Researcher: The target is an IS200/IS605 family transposase from Bifidobacterium callitrichidarum: MIMVYDCLMEENWNDWRTGRHVVYNLRAHIILTPKYRREIMTRRVTRLLEQVFGEVCTRFECTLESFEAIQGHAHLLIGYTPKTQLSTLIMSLKTNSSKQLRDQHWPETDQAFHDKHFWTPSYCIAAAGEDPIETMNQYIENQDKPRRKYDKKQRS

The starting design is a 64-residue minibinder: EKKYRVDPHFPPPKSGESKELSKFLEKYLDPNGKVVVKEKDLDKFIQEVLKLSKNVILNISPDQ

Modelled complex:
């Protein structure tokens, strides 16, 4: 009888009873960058992205809490778990969304699929907090640039 | 084997780089002082960093 009781507790892991024993509220900001940022994030493209991202998150037992296209980047707020393989989830988000967009054959995405990649290979993950979205976008855009010197001396 | 360059950032005013996190990151430094993580280790790496810091941004890209 003990083993049957354990199975019932495992079945309700996502219920409030499971939450009373293990409390986790893990959220991460994830930023994905399309290769062609401007004019590619149309209303129909972003609605399809949100649908696909939501479905992929659910398959990973995660929650897509919000999605917005901001300054040419896709911003996702994802509720995850201690078991979540975040880099694997992100790969699946990119792969599934790219496939679904390619299958639509919408004209605004044709040029993005010329080199077979809708998304850049980079991404950003931030702990969910009060981090400014513009700051996160800047970290992504500065990935390929040399570091600037900050101690440039005053010239005579 | 696939590797990923990880660039951690700690936005002000809150410091997110503890001594424990710094020691953890040192395990992954390449000879040039860059954080490089094998693909098979990337999921565990991300989870540990996010556990050790509430104020961190990880910019992750394929290592060239």
């Amino acid at each position: 009888m003990i083993m049957v009781y354990d199975c019932l507790m495992e079945e309700n892991w996502n219920d409030w009873r499971t939450g009373r024993h293990v409390v986790y509220n893990l959220r991460a900001h994830i930023i994905l960058t399309p290769k062609y940022r401007r004019e590619i994030m149309t209303r129909r493209v972003t609605r399809l992205l949100e649908q696909v991202f939501g479905e992929v998150c659910t398959r990973f037992e995660c929650t897509l809490e919000s999605f917005e296209a901001i300054q040419g980047h896709a911003h996702l707020l994802i509720g995850y778990t201690p078991k979540t393989q975040l880099s694997t989830l992100i790969m699946s988000l990119k792969t599934n969304s790219s496939k679904q967009l390619r299958d639509q054959h919408w004209p605004e995405t044709d040029q993005a699929f010329h080199d077979k990649h809708f998304w850049t290979p980079s991404y950003c993950i931030a702990a969910a907090g009060e981090d400014p979205i513009e700051t996160m976008n800047q970290y992504i855009e500065n990935q390929d640039k040399p570091r600037r010197k900050y101690d440039k001396k005053q010239r005579s | 084997e696939k590797k990923y360059r990880v660039d951690p950032h700690f936005p002000p005013p809150k410091s997110g780089e503890s001594k424990e996190l710094s020691k953890f990151l040192e395990k992954y430094l390449d000879p040039n002082g860059k954080v490089v993580v094998k693909e098979k280790d990337l999921d565990k790496f991300i989870q540990e960093v996010l556990k050790l810091s509430k104020n961190v941004i990880l910019n992750i890209s394929p290592d060239q």

How does it sit?

Modeller: The binder's third strand pairs with the target strand carrying Y123 and I125. Its second helix lies against target residues 80 to 88 and reaches I125 and A127. All structures and binding effects here are predictions, not laboratory measurements.

Researcher: Binder I60, in the third strand, rests against target Y123 and shares backbone hydrogen bonding with it. Is the interaction likely to be reinforced by I60P?

Modeller: No, likely undermined severely, so the starting design remains the reference, our best so far. The variant has no reliably predicted placement. Proline lacks a backbone NH and fits strands poorly, which probably disrupts the pairing.

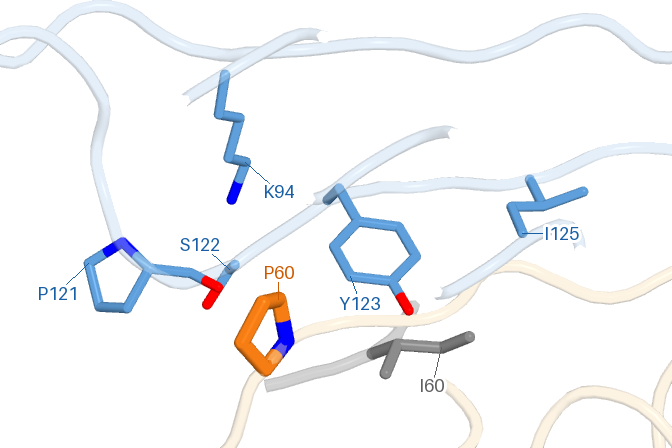
I60P overlaid on the reference pose near target S122, Y123 and I125, with the old side chain gray, the new one orange and target residues blue. These views use one predicted model apiece and draw its polar contacts as dashes; the text follows the consensus of the predictions, so the two can differ.

Researcher: In the same strand, I57 touches target A126, M136 and Y139. Predict the consequence of I57V for engagement.

Modeller: Probably weaker engagement. Valine keeps A126 and Y139 but loses M136, and some of the second helix's contacts go too. Being a carbon shorter, it may fill this hydrophobic patch less well.

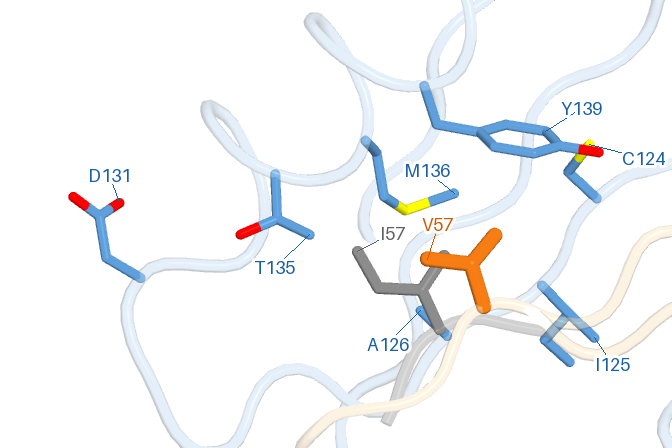
I57V beside target A126, M136 and Y139.

Researcher: Binder F10 is in a loop, without lasting target contact. Up, down, or flat: binding after F10Q?

Modeller: Far down, by prediction, with no dependable arrangement of the complex. Target contacts don't explain this. Perhaps the aromatic ring supports the binder's own fold.

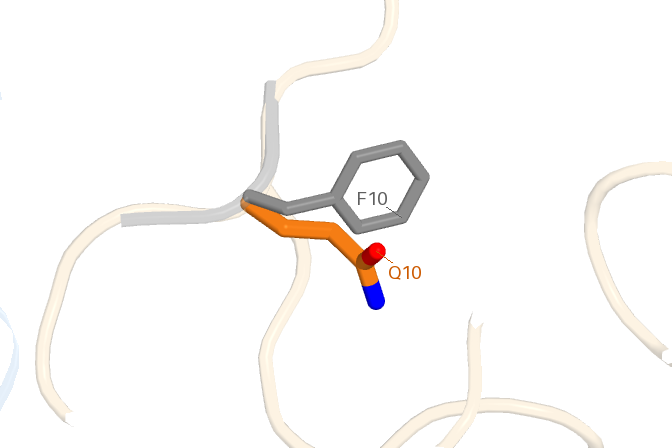
F10Q overlaid on the reference pose, with no target residue near enough to draw.

Researcher: H9, in the binder's first strand, leans on target Y139. Is H9F likely to reinforce the interaction?

Modeller: Yes, likely reinforced, and this variant becomes the reference. F9 meets the same tyrosine, and its less polar ring may make a better partner.

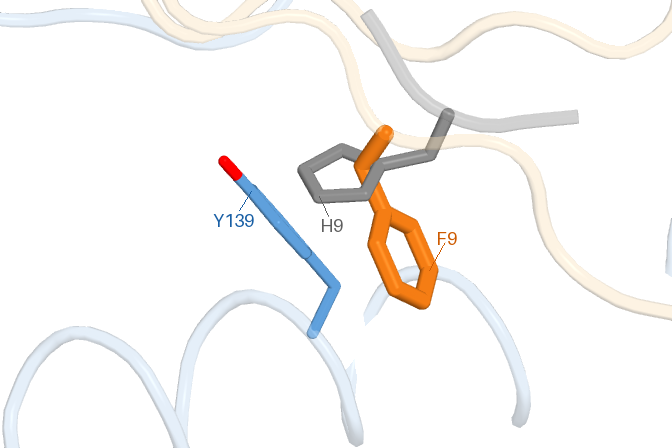
H9F next to target Y139.

Researcher: L50, in the binder's second helix, now touches target I125, A126 and A127. What does L50V do to engagement?

Modeller: Probably much weaker engagement. Valine reaches only A127, and binder Q47 loses its contacts with target Y80, T81 and P82. Leucine's reach seems necessary to seat the helix against the target strand.

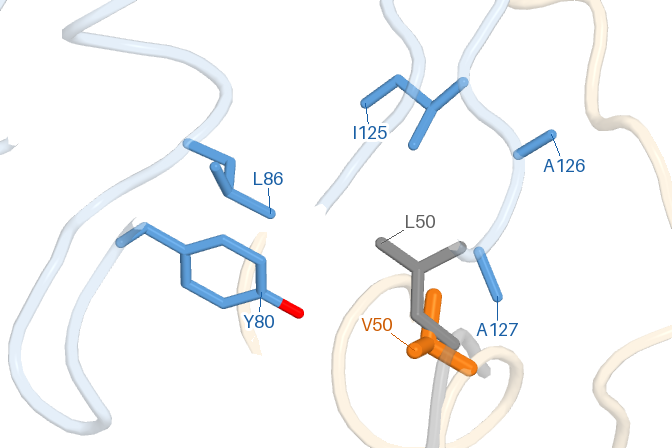
L50V facing target I125, A126 and A127.

Researcher: In that helix, L42 lies against target S87. Is binding up, down, or flat after L42W?

Modeller: Sharply down in the prediction, which leaves the binder's position uncertain. The bulky indole may not fit where leucine does.

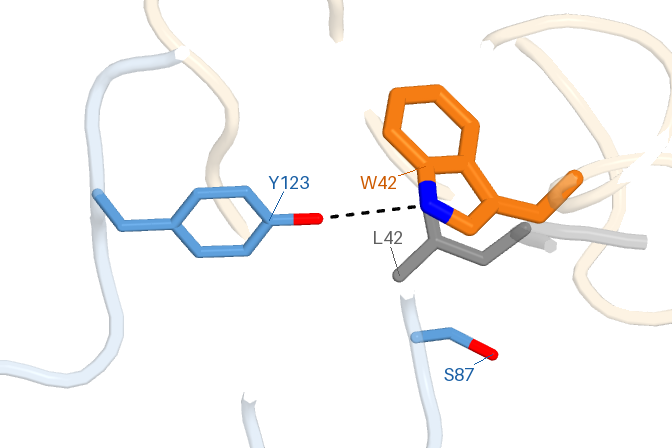
L42W near target S87 and Y123.

Researcher: S61, in the binder's third strand, touches target S122. Is the interaction likely to be reinforced by S61A?

Modeller: No, likely left about as is, and the reference keeps serine. Alanine still touches S122, suggesting the hydroxyl adds little. A contact between binder P11 and target T135 disappears without evident cost.

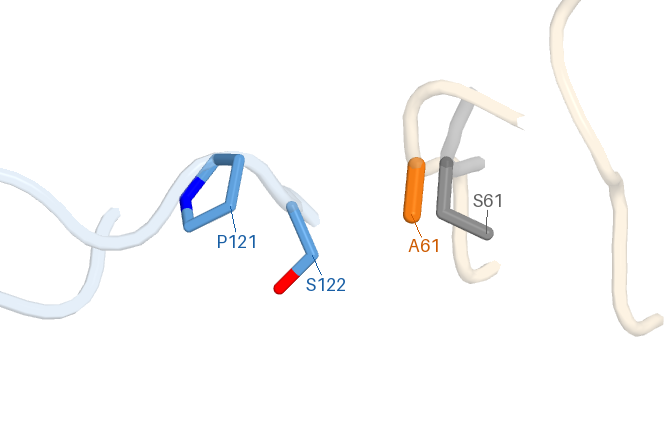
S61A beside target P121 and S122.

Researcher: D43, in the binder's second helix, touches target Q85 and S87. It hydrogen bonds to the backbone of L86, S87 and T88, and to the S87 and T88 side chains. What do you predict for D43E?

Modeller: Probably far weaker engagement, with no trustworthy placement. The charge is unchanged, so geometry is the likely cause. Aspartate appears to cap the start of a target helix, where backbone NH groups need acceptors, and an extra methylene could misplace the carboxylate.

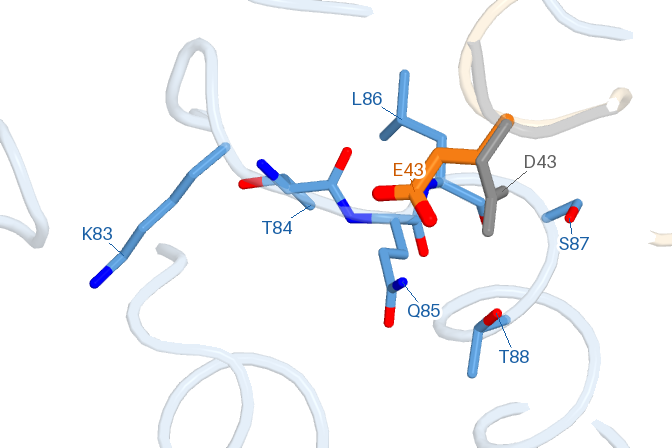
D43E overlaid on the reference pose near target Q85, L86, S87 and T88.

Researcher: Back to binder L50, against target I125, A126 and A127. Up, down, or flat after L50N?

Modeller: Predicted to go far down. Like valine, asparagine keeps only A127. Binder D43 also loses its bonds to target T88, and binder I46 loses target L86. A polar amide probably suits this hydrophobic surface poorly.

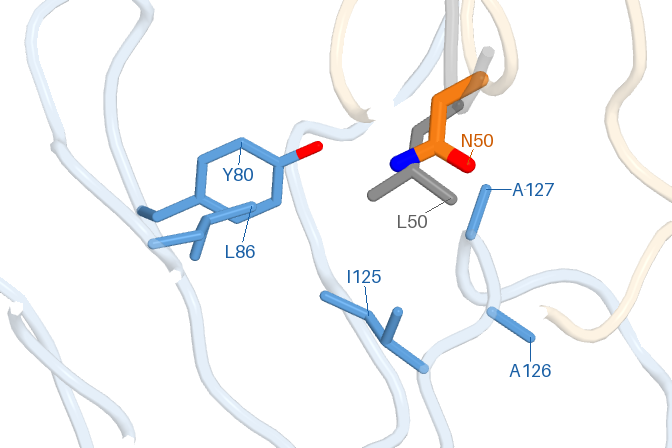
L50N facing target I125, A126 and A127.

Researcher: Is L42M, replacing the leucine against target S87, likely to reinforce the interaction?

Modeller: No, likely undermined badly. The binder shifts, methionine meets target W16 instead, and binder D43 loses some contact with target S87 and T88. With tryptophan also faring poorly, leucine's compact branched shape seems to matter beyond hydrophobicity.

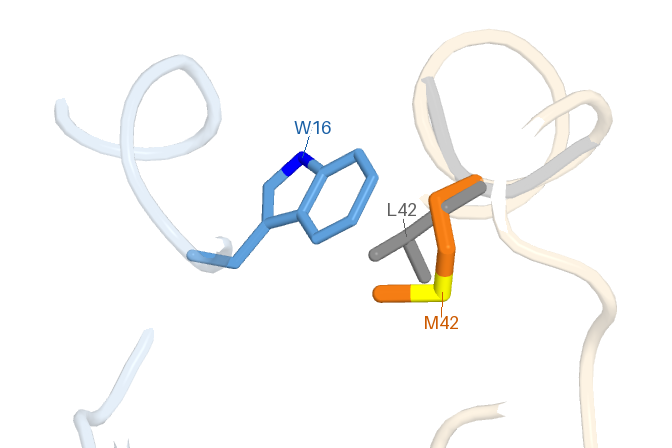
L42M near target W16, with the previous binder overlaid on the new pose.

Researcher: Binder D43 bonds to target L86, S87 and T88. Predict the consequence of D43Q.

Modeller: Probably weaker engagement, though a smaller loss than with glutamate. Glutamine still touches Q85 and bonds to L86 and S87, but loses T88. The binder moves, and its Q47 loses target Y80, T81 and P82. Again, a longer side chain seems unable to reproduce aspartate's fit.

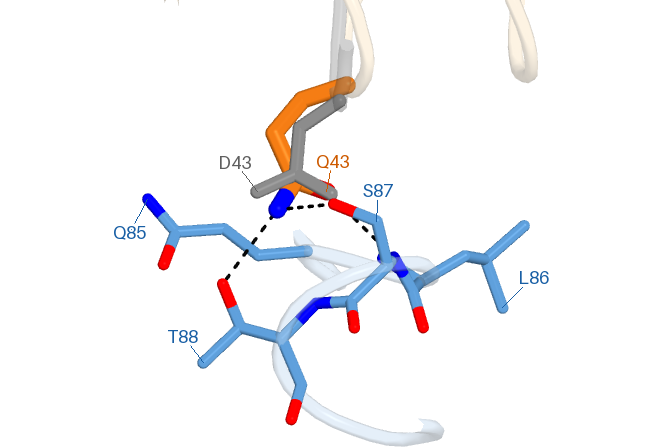
D43Q beside target Q85, L86, S87 and T88.

Researcher: And D43Y, at that same hydrogen-bonding position: up, down, or flat?

Modeller: Steeply down, as modelled. Tyrosine touches only target Q85 and makes none of aspartate's hydrogen bonds, while binder Q47 loses target P82. The ring is probably too large to put an acceptor at the helix end.

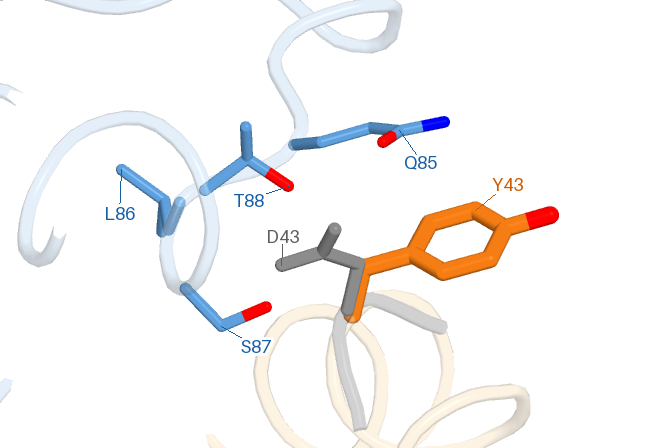
D43Y beside target Q85, L86, S87 and T88.

Researcher: Binder I60 pairs with and rests against target Y123. Is the interaction likely to be reinforced by I60W?

Modeller: No, likely undermined heavily, and the complex cannot be placed with assurance. Tryptophan retains a backbone NH, so the side chain presumably matters too, here perhaps through crowding.

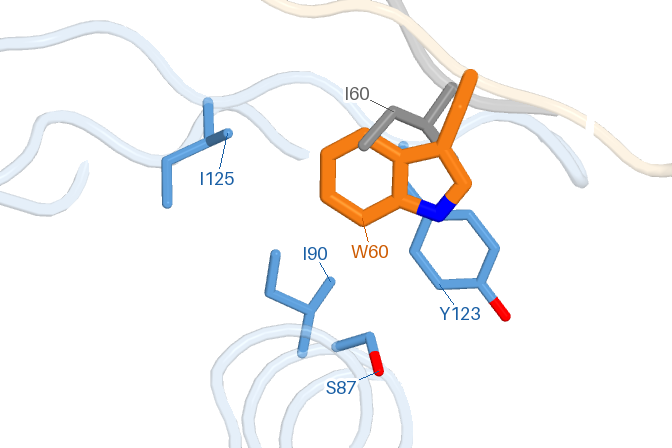
I60W near target S87, I90, Y123 and I125.

Researcher: P8, in the binder's first strand, has no consistent target contact. Predict the consequence of P8V.

Modeller: Probably stronger engagement, and this variant, which retains H9F, becomes the reference. Valine only grazes target R148, but the binder shifts and its V56 gains backbone hydrogen bonding with target A127. Binder P11, L50 and I57 lose target T135, A126 and M136, respectively. The benefit may be indirect, with strand-friendly valine letting the binder settle into a longer pairing.

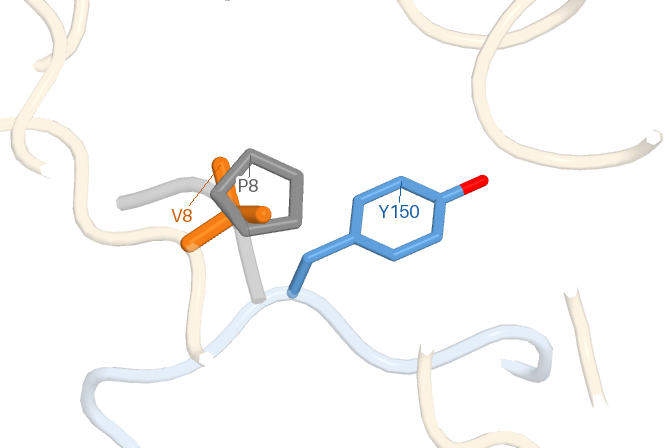
P8V near target Y150.

Researcher: Binder I57 now touches target A126 and Y139. Up, down, or flat: binding after I57Y?

Modeller: Predicted down. The binder shifts, and tyrosine keeps A126 and gains T135 and M136 but loses Y139. Binder Q47 also gains a bond to the backbone of target P82. Added contacts evidently need not help: with valine also weaker, isoleucine's size seems the best match.

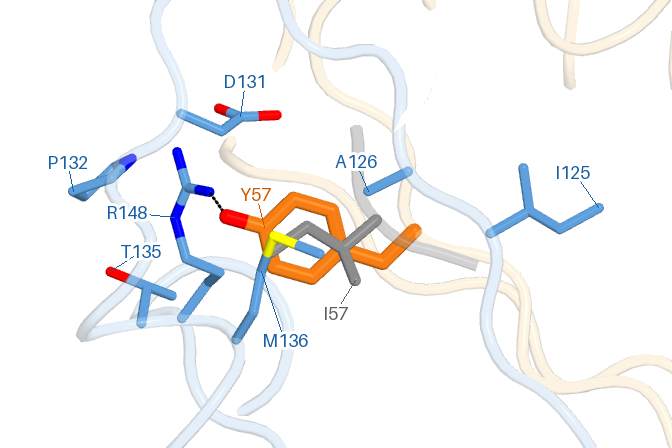
I57Y among target A126, T135 and M136.

Researcher: Is I60E, replacing the isoleucine paired with target Y123, likely to reinforce the interaction?

Modeller: No, likely undermined greatly, again without a credible placement. A charge is probably costly beside target Y123 and I125. All the replacements here suggest a need for a medium-sized hydrophobic residue that favors strands.

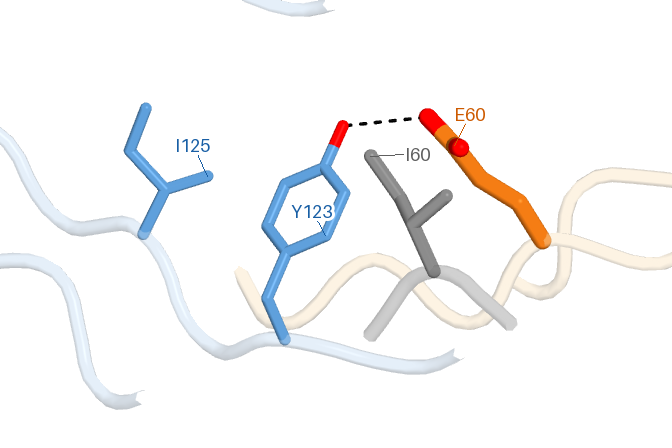
I60E near target Y123 and I125.

Researcher: Which design comes out best?

Modeller: P8V+H9F, predicted to bind far better than the start: EKKYRVDVFFPPPKSGESKELSKFLEKYLDPNGKVVVKEKDLDKFIQEVLKLSKNVILNISPDQ

Its interface is confidently modelled and also includes binder L25 against target Y150, and binder L29 against target Y150 and K152.

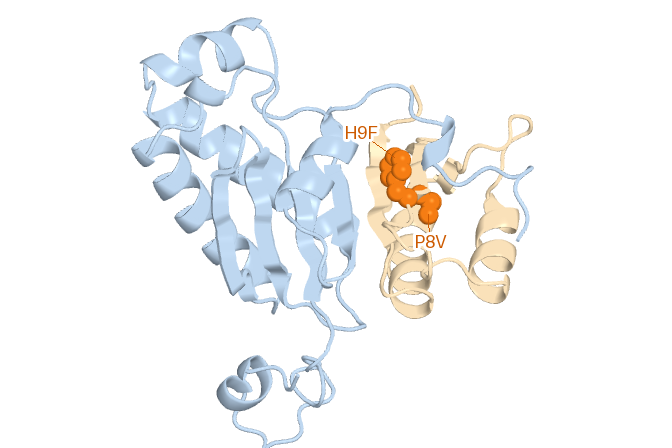
The final complex, with the target pale blue, the binder pale orange and the side chains that differ from the start as orange spheres.

Researcher: What does this target want from a binder?

Modeller: The predictions favor a strand and a helix working together. Binder V56, L58 and I60 pair with target A127, I125 and Y123, with isoleucine preferred at 57 and 60. The helix needs a short acceptor, D43, at target L86 to T88, and leucines at 42 and 50. Its I46 and Q47 also contribute contacts, though neither is varied.

Outside that core, the predictions favor valine over proline at 8, phenylalanine over histidine at 9, and keeping F10, while 61 accepts serine or alanine. They argue against lengthening D43, shortening L50 or making it polar, resizing I57, putting methionine or tryptophan at 42, and placing proline, bulk or negative charge at 60.